User: The target is the four-helix bundle copper-binding protein.

Target sequence: MINTEFSKCISACTNCSLICTECATSCLKEKDLEMMRECIQRCLECADICQLCVRMQQHNSPFLKEICELCAKICEYCAEECEKHSHDHCKKCAEACRQCAEECRKIAM

Starting nanobody sequence: QLQLVESGGGLVQAGGSMRLSCAASRNTGKFVVGWHRQAPGKQRELVAKIYYDATRYADSVKGRFTISRDNTKNTVYLQMNSLKVEDTAVYYCAAFDFRTGADYWGQGTQVTVSS

Computed backbone of the complex, before any changes:
Amino acid sequence: MINTEFSKCISACTNCSLICTECATSCLKEKDLEMMRECIQRCLECADICQLCVRMQQHNSPFLKEICELCAKICEYCAEECEKHSHDHCKKCAEACRQCAEECRKIAM
Amino acid sequence: QLQLVESGGGLVQAGGSMRLSCAASRNTGKFVVGWHRQAPGKQRELVAKIYYDATRYADSVKGRFTISRDNTKNTVYLQMNSLKVEDTAVYYCAAFDFRTGADYWGQGTQVTVSS
């Protein structure tokens, strides 16, 4: 393990992608889908950007700063919506997104 | 509104050490906080910055300067060791908010390194 910041960021993004995917599918099982519509959309977008961020870190992309900055913004955007809901899967997703955004900003700084 | 006040500057002999403090009017945990310096006739340059546990340093100070913070005191420190005459400058504390793009700057503190 040569760069601890890369390891933490990759782990946080991987976890966030999986949790956001689970959150989106759990939202589809809720009674009020109209209430959950925005959360579903943001979770899917967050899952996508987190996967891309992991791949670009593993490829040592010259664009890591930009992609990590965008990933942090999308994760925060997702967390803001998930925090409006009391469902356990939304709380879990918001926590993962906030942690991921923090780690991505450490890379992008 | 965020206010930053630097302290700890002064006169020190080459090879010596000095610690600067940047006291913030409120918690800066969500800010990138850093030290910049401006020597006479030169452009202001970044010295060090900190965001959570991540730190970055200018090449000219790596291994000699250490940035740290104490969130219980809302204070960021710059420990300067093995000081050189070329480290003579006004040192400024600055904080950057990623979310809004806002910059906040202190008044500066003079550091003078004599040979």

Reply: Every structure and binding outcome discussed here is a computational prediction, not a measurement.

User: Numbering sequentially along each chain, what is Y51E+F98V in the binder likely to do to binding?

Reply: It is predicted to diminish it greatly. In the starting binder, Y51 in CDR2 lies against target R105, K106 and M109, while F98 in CDR3 meets target R105 and M109. The variant cannot be placed reliably on the target. Losing both rings probably strips away much of the packing surface, though neither substitution is isolated.

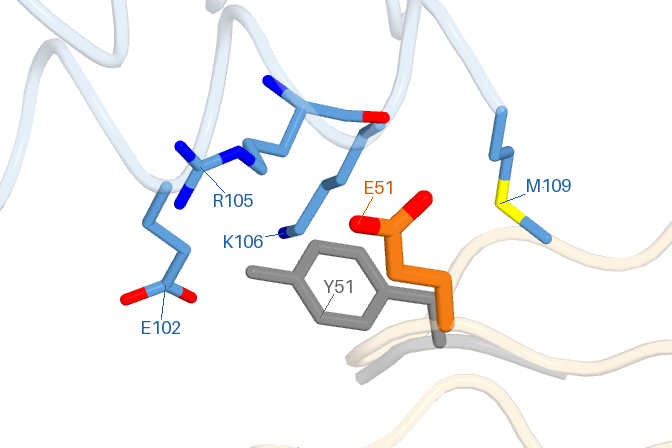
Y51E overlaid on the earlier pose, with the old side chain gray, the new one orange, and target E102, R105, K106 and M109 blue. The close-ups each come from a single predicted structure, whose polar contacts are dashed; only those that persist from model to model count as bonds in the text.

User: I'm deciding whether to order the Y51N variant. Does it bind better or worse than the starting design?

Reply: Much worse; predicted binding drops sharply, and no dependable binding mode emerges. Asparagine can form hydrogen bonds, but it is probably too small to replace a ring spread across the long side chains of target R105, K106 and M109.

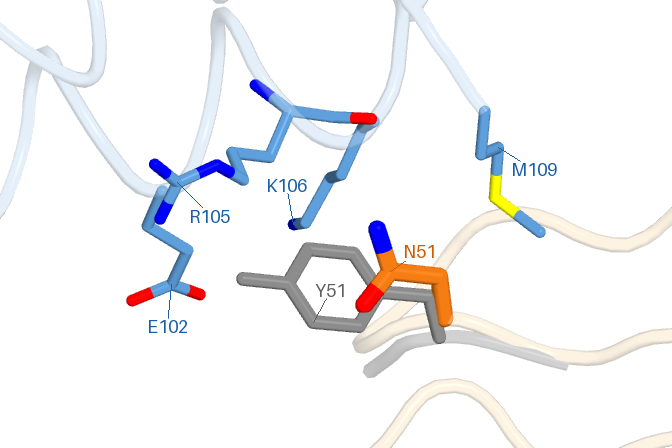
Y51N overlaid on the earlier pose, beside target E102, R105, K106 and M109.

User: After Y51F+A102E, does the binder bind more or less avidly?

Reply: Far less avidly, the prediction suggests, and its placement becomes uncertain. Phenylalanine keeps the ring of binder Y51 but lacks its hydroxyl, while binder A102 in CDR3, which has no consistent target contact, gains a negative charge. Either could be responsible, so the hydroxyl's importance stays open.

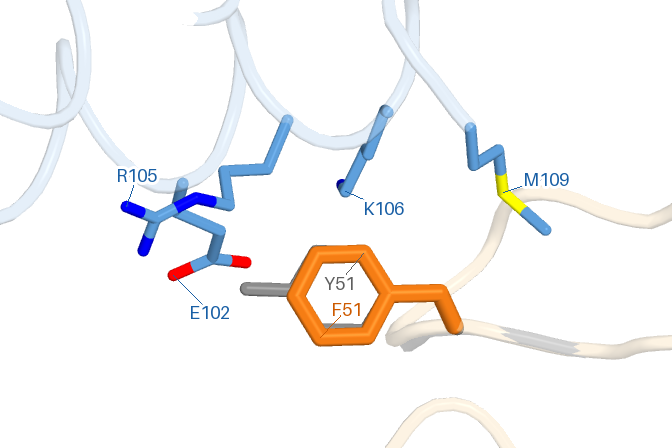
Y51F overlaid on the earlier pose, near target E102, R105, K106 and M109.

User: What is Y52L+D53E likely to do to binding?

Reply: It is predicted to enhance it, and this becomes the working design. In CDR2, L52 rests against target E102 and K106 as the tyrosine does. Binder D53 forms salt bridges with target K8 and K106; E53 gives up the first, keeps the second and also lies along that lysine. The extra methylene may suit target K106 better, but the leucine could equally contribute.

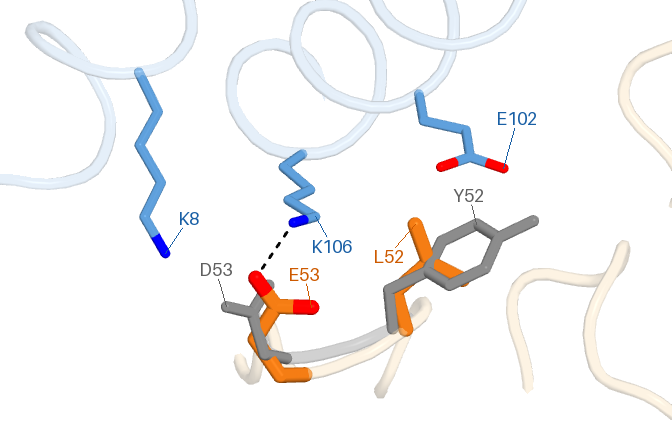
D53E and Y52L with target K8, E102 and K106.

User: Would an I50Y+L52D variant bind better or worse than the working design?

Reply: Much worse; computed binding falls steeply. In CDR2, I50 only grazes target M109, while L52 sits against target E102 and K106. The variant has no trustworthy placement. Aspartate may be repelled by target E102, and the bulky tyrosine may distort the loop.

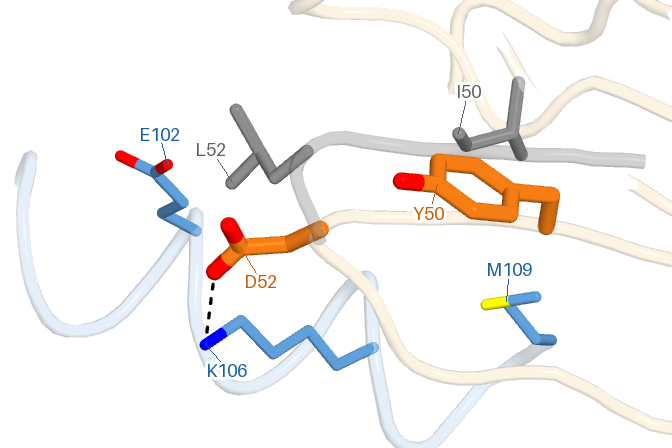
L52D and I50Y with target E102, K106 and M109.

User: After G29A+F96Y, is binding more or less avid?

Reply: Apparently neither; predicted binding looks about the same. Binder positions 29 in CDR1 and 96 in CDR3 make no lasting target contact before or after, which plausibly explains why an added methyl and hydroxyl matter little. Neither is carried forward.

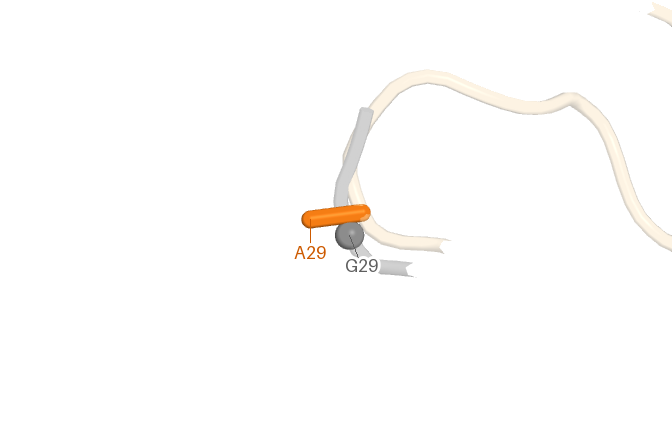
G29A, with no target residue close enough to be drawn.

User: What effect is L52N+A54L+R56H+F98A likely to have?

Reply: A large loss of binding is expected. Binder R56 in CDR2 forms a salt bridge with target E5, hydrogen-bonds to the backbone of target K106 and leans on target M109. Binder L52 and A54 also meet target K106, and F98 covers target R105. With all four replaced, no clear complex emerges. Lost reach, lost packing and crowding at position 54 are all possible causes.

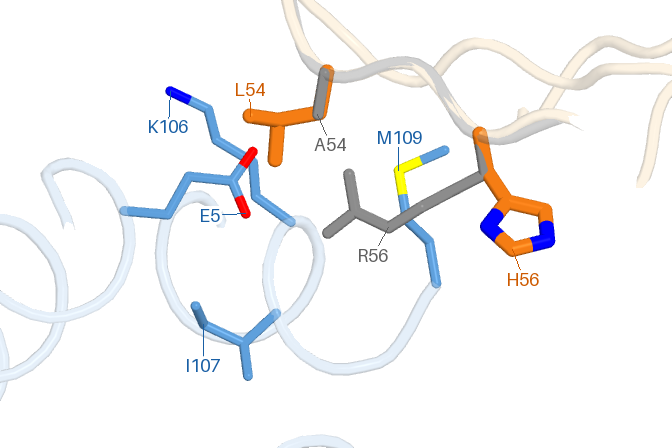
A54L and R56H overlaid on the earlier pose, with target E5, K106, I107 and M109.

User: I'm considering ordering T28I+F98Y+G101E+A102R. Is it better or worse than the working design?

Reply: Better; predicted binding improves, and all four join the working design. In CDR3, Y98 keeps a ring against target R105, and E101 brushes target K73, where glycine makes no regular contact. Binder positions 28 in CDR1 and 102 in CDR3 still have no stable partner. Meanwhile, the unchanged binder K30 gains a salt bridge with target E102. Better charge pairing may help, but no single substitution can take the credit.

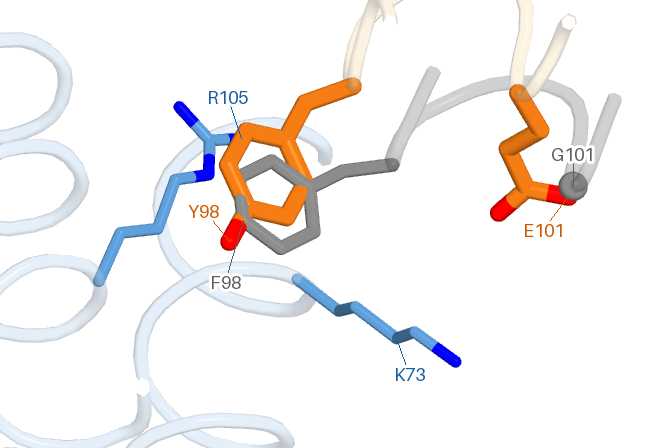
F98Y and G101E with target K73 and R105.

User: After Y51H, does the binder hold the target more or less avidly?

Reply: Far less avidly, by prediction. Binder Y51 now spans target E102, R105, K106 and M109, and with histidine the binder's position is unresolved. As with asparagine, a smaller polar side chain seems unable to cover this patch, even when it is aromatic.

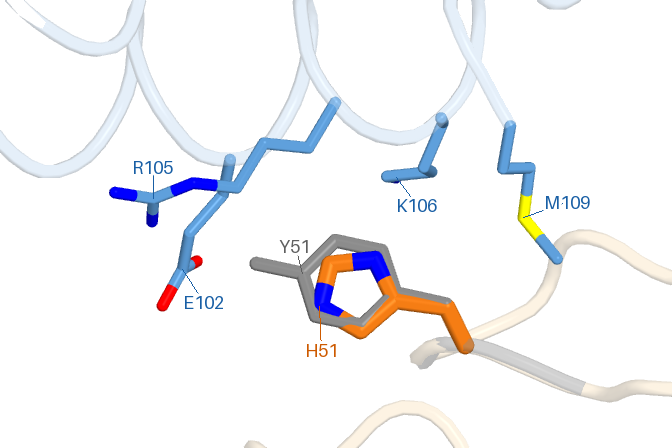
Y51H overlaid on the earlier pose, with target E102, R105, K106 and M109.

User: What is V32L likely to do to binding?

Reply: The prediction is that it enhances it, so L32 enters the working design. Binder V32 in CDR1 has no persistent target contact, whereas the longer leucine just reaches target M109. Binder Y51 also gains a hydrogen bond to target R105. Since leucine's own contact is light, it may act partly by settling that tyrosine.

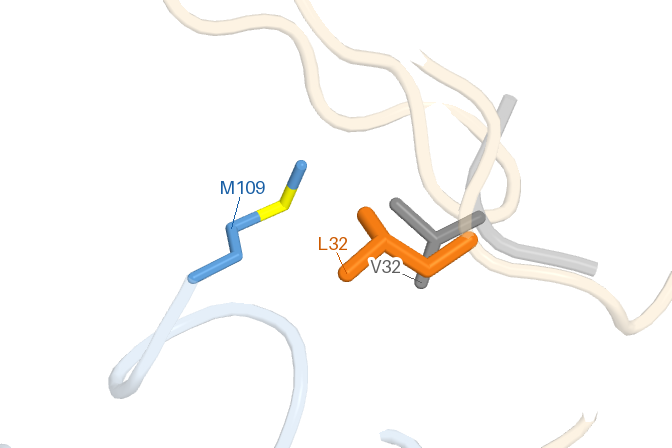
V32L with target M109.

User: If I order Y98L, should I expect better or worse binding?

Reply: Much worse; modelled binding drops heavily. The ring of binder Y98 lies against target R105, and the leucine variant finds no convincing fit. A flat aromatic face probably suits arginine's guanidinium group in a way a branched aliphatic chain cannot.

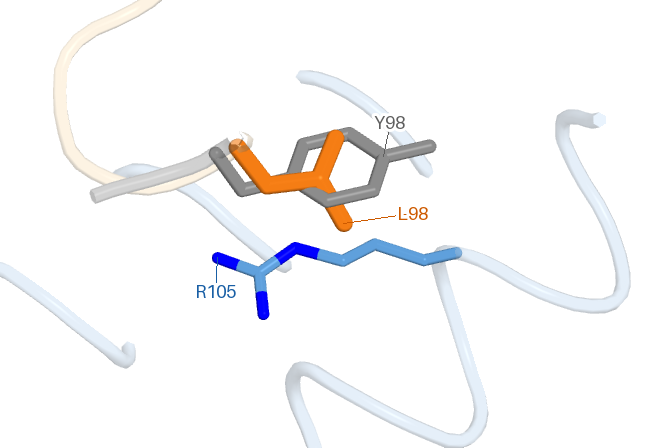
Y98L overlaid on the earlier pose, beside target R105.

User: With R56D, is binding more or less avid?

Reply: Less avid, it seems from the prediction. Binder D56 loses arginine's salt bridge to target E5 and hydrogen bond to the target K106 backbone, and only skims target M109. Binder A54 now rests on that methionine, apparently without making up the loss. Aspartate is probably too short, and its charge is unfavorable near target E5.

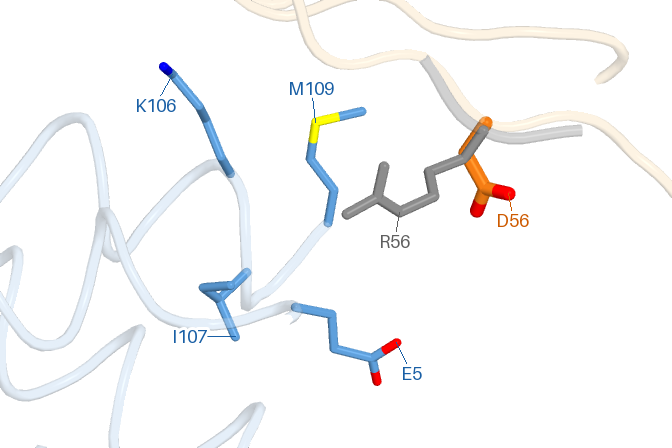
R56D with target E5, K106, I107 and M109.

User: What is K49T+E53K+A54L+R56N likely to do?

Reply: It is expected to diminish binding severely. In the working design's CDR2, K49 lies against target M109, E53 and A54 meet target K106, and R56 links target E5, K106 and M109. The variant's arrangement is uncertain. Lysine at position 53 may repel its former salt-bridge partner, and the shorter residues at 49 and 56 may leave the methionine uncovered.

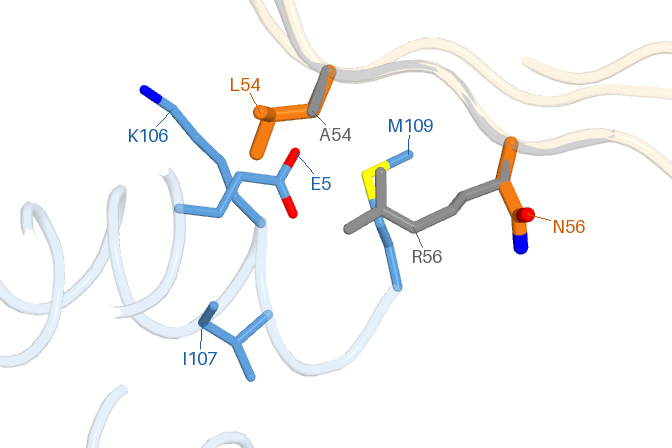
A54L and R56N overlaid on the earlier pose, near target E5, K106, I107 and M109.

User: I'm weighing an order for K49P+Y51R+R56Y+Y98H. Does it bind better or worse?

Reply: Far worse; predicted binding plunges, leaving no reliable complex. The substitutions remove both binder tyrosines that meet target R105, along with binder K49 and R56 on target M109. Arginine at 51 would bring positive charge beside target R105 and K106, and proline may strain the backbone, but the effects cannot be separated.

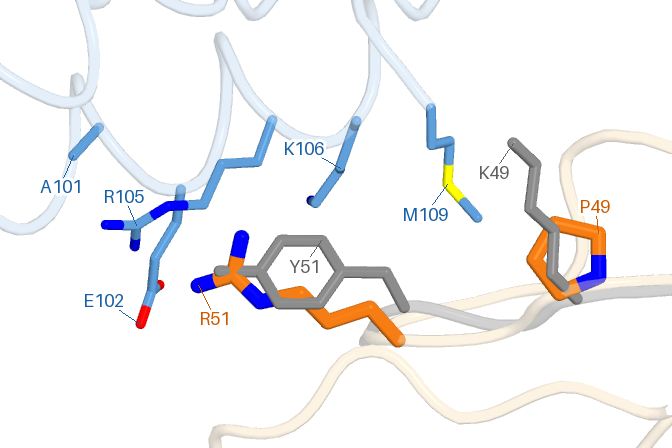
Y51R and K49P overlaid on the earlier pose, with target A101, E102, R105, K106 and M109.

User: After E53D+R56H, does it bind more or less avidly?

Reply: Less avidly, according to the prediction. Binder D53 regains the salt bridge to target K8 and keeps the one to target K106, but no longer lies along that lysine. H56 makes only glancing contact with target M109 and loses arginine's polar links. Binder Y51 also loses its hydrogen bond to target R105. The R56D trial suggests that losing arginine explains at least part of the decline.

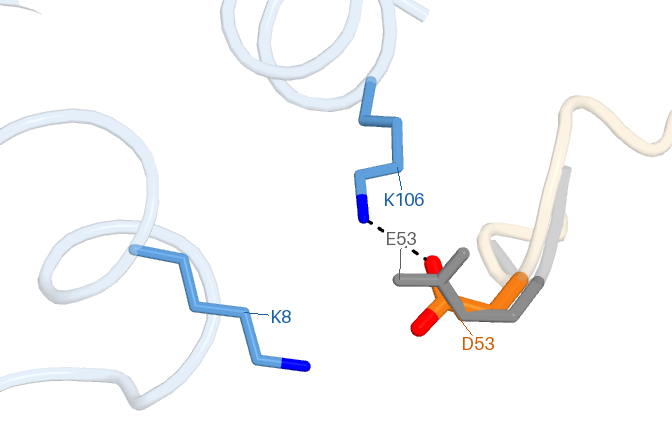
E53D with target K8 and K106.

User: What is E53D+A54P+R56S+Y98F likely to do to binding?

Reply: It is predicted to weaken it greatly, with no well-defined docking. Binder E53, A54 and R56 all engage target K106, so two shorter side chains and a rigid proline may disrupt that grip. Phenylalanine retains the ring that meets target R105, and this trial cannot show whether the lost hydroxyl matters.

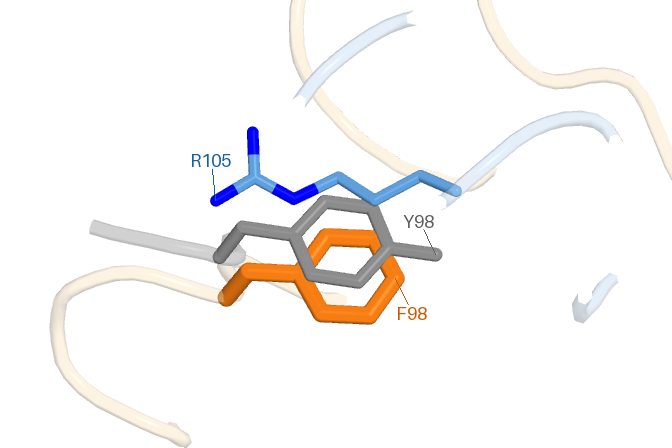
Y98F overlaid on the earlier pose, beside target R105.

User: Would K49Y+E53Y+A54E+R56N bind better or worse than the working design?

Reply: Much worse; computed binding falls sharply, and the new contacts cannot be assigned. Replacing binder E53 and R56 removes the charges that pair with target K106 and E5. Larger side chains at binder positions 49 and 54 may also crowd target M109 and K106, where the originals fit.

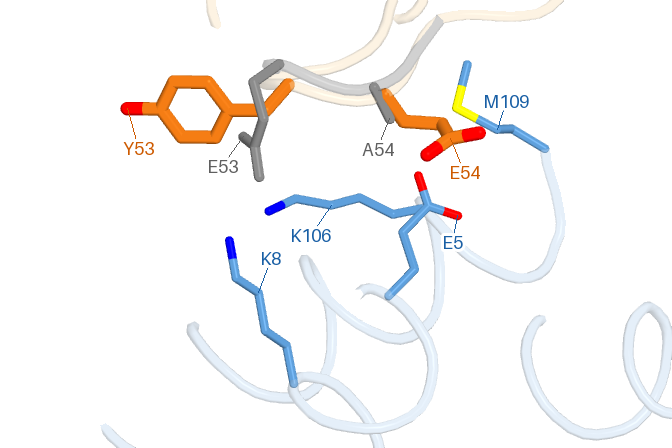
E53Y and A54E overlaid on the earlier pose, with target E5, K8, K106 and M109.

User: Which design comes out best overall?

Reply: The one carrying T28I+V32L+Y52L+D53E+F98Y+G101E+A102R. It is predicted to bind far better than the starting design, and its interface is modelled with confidence.

Final sequence: QLQLVESGGGLVQAGGSMRLSCAASRNIGKFLVGWHRQAPGKQRELVAKIYLEATRYADSVKGRFTISRDNTKNTVYLQMNSLKVEDTAVYYCAAFDYRTERDYWGQGTQVTVSS

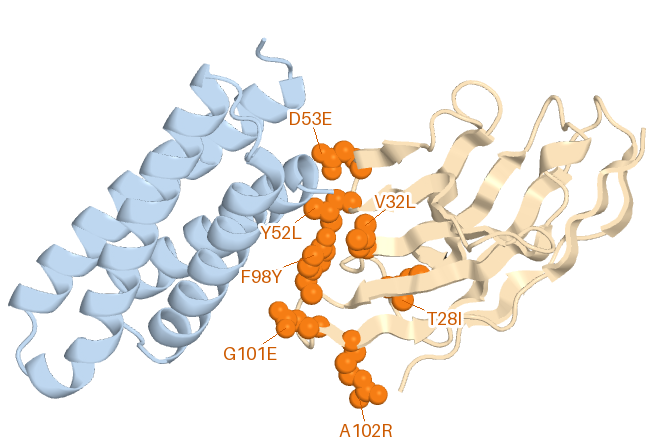
The whole final complex, with the target pale blue, the binder pale orange and the side chains that differ from the start as orange spheres.

User: What does this target want from a binder?

Reply: The predictions favor a binder that covers the helical target residues E102, R105 and K106 and the nearby M109, mainly through CDR2. Single substitutions give the clearest support for tyrosine at binder position 51, a long, positive arginine at 56 reaching target E5, an aromatic ring at 98 against target R105, and leucine over valine at 32.

With less direct evidence, they favor surrounding target K106 with a hydrophobic L52, an acidic E53 and a small A54, while keeping binder K49 against target M109 and binder K30 paired with target E102.

They disfavor smaller polar residues at binder position 51, aspartate at 56 and leucine at 98. An acid at 52, a base at 53, and bulk or proline at 54 also look risky, though each appears only alongside other substitutions.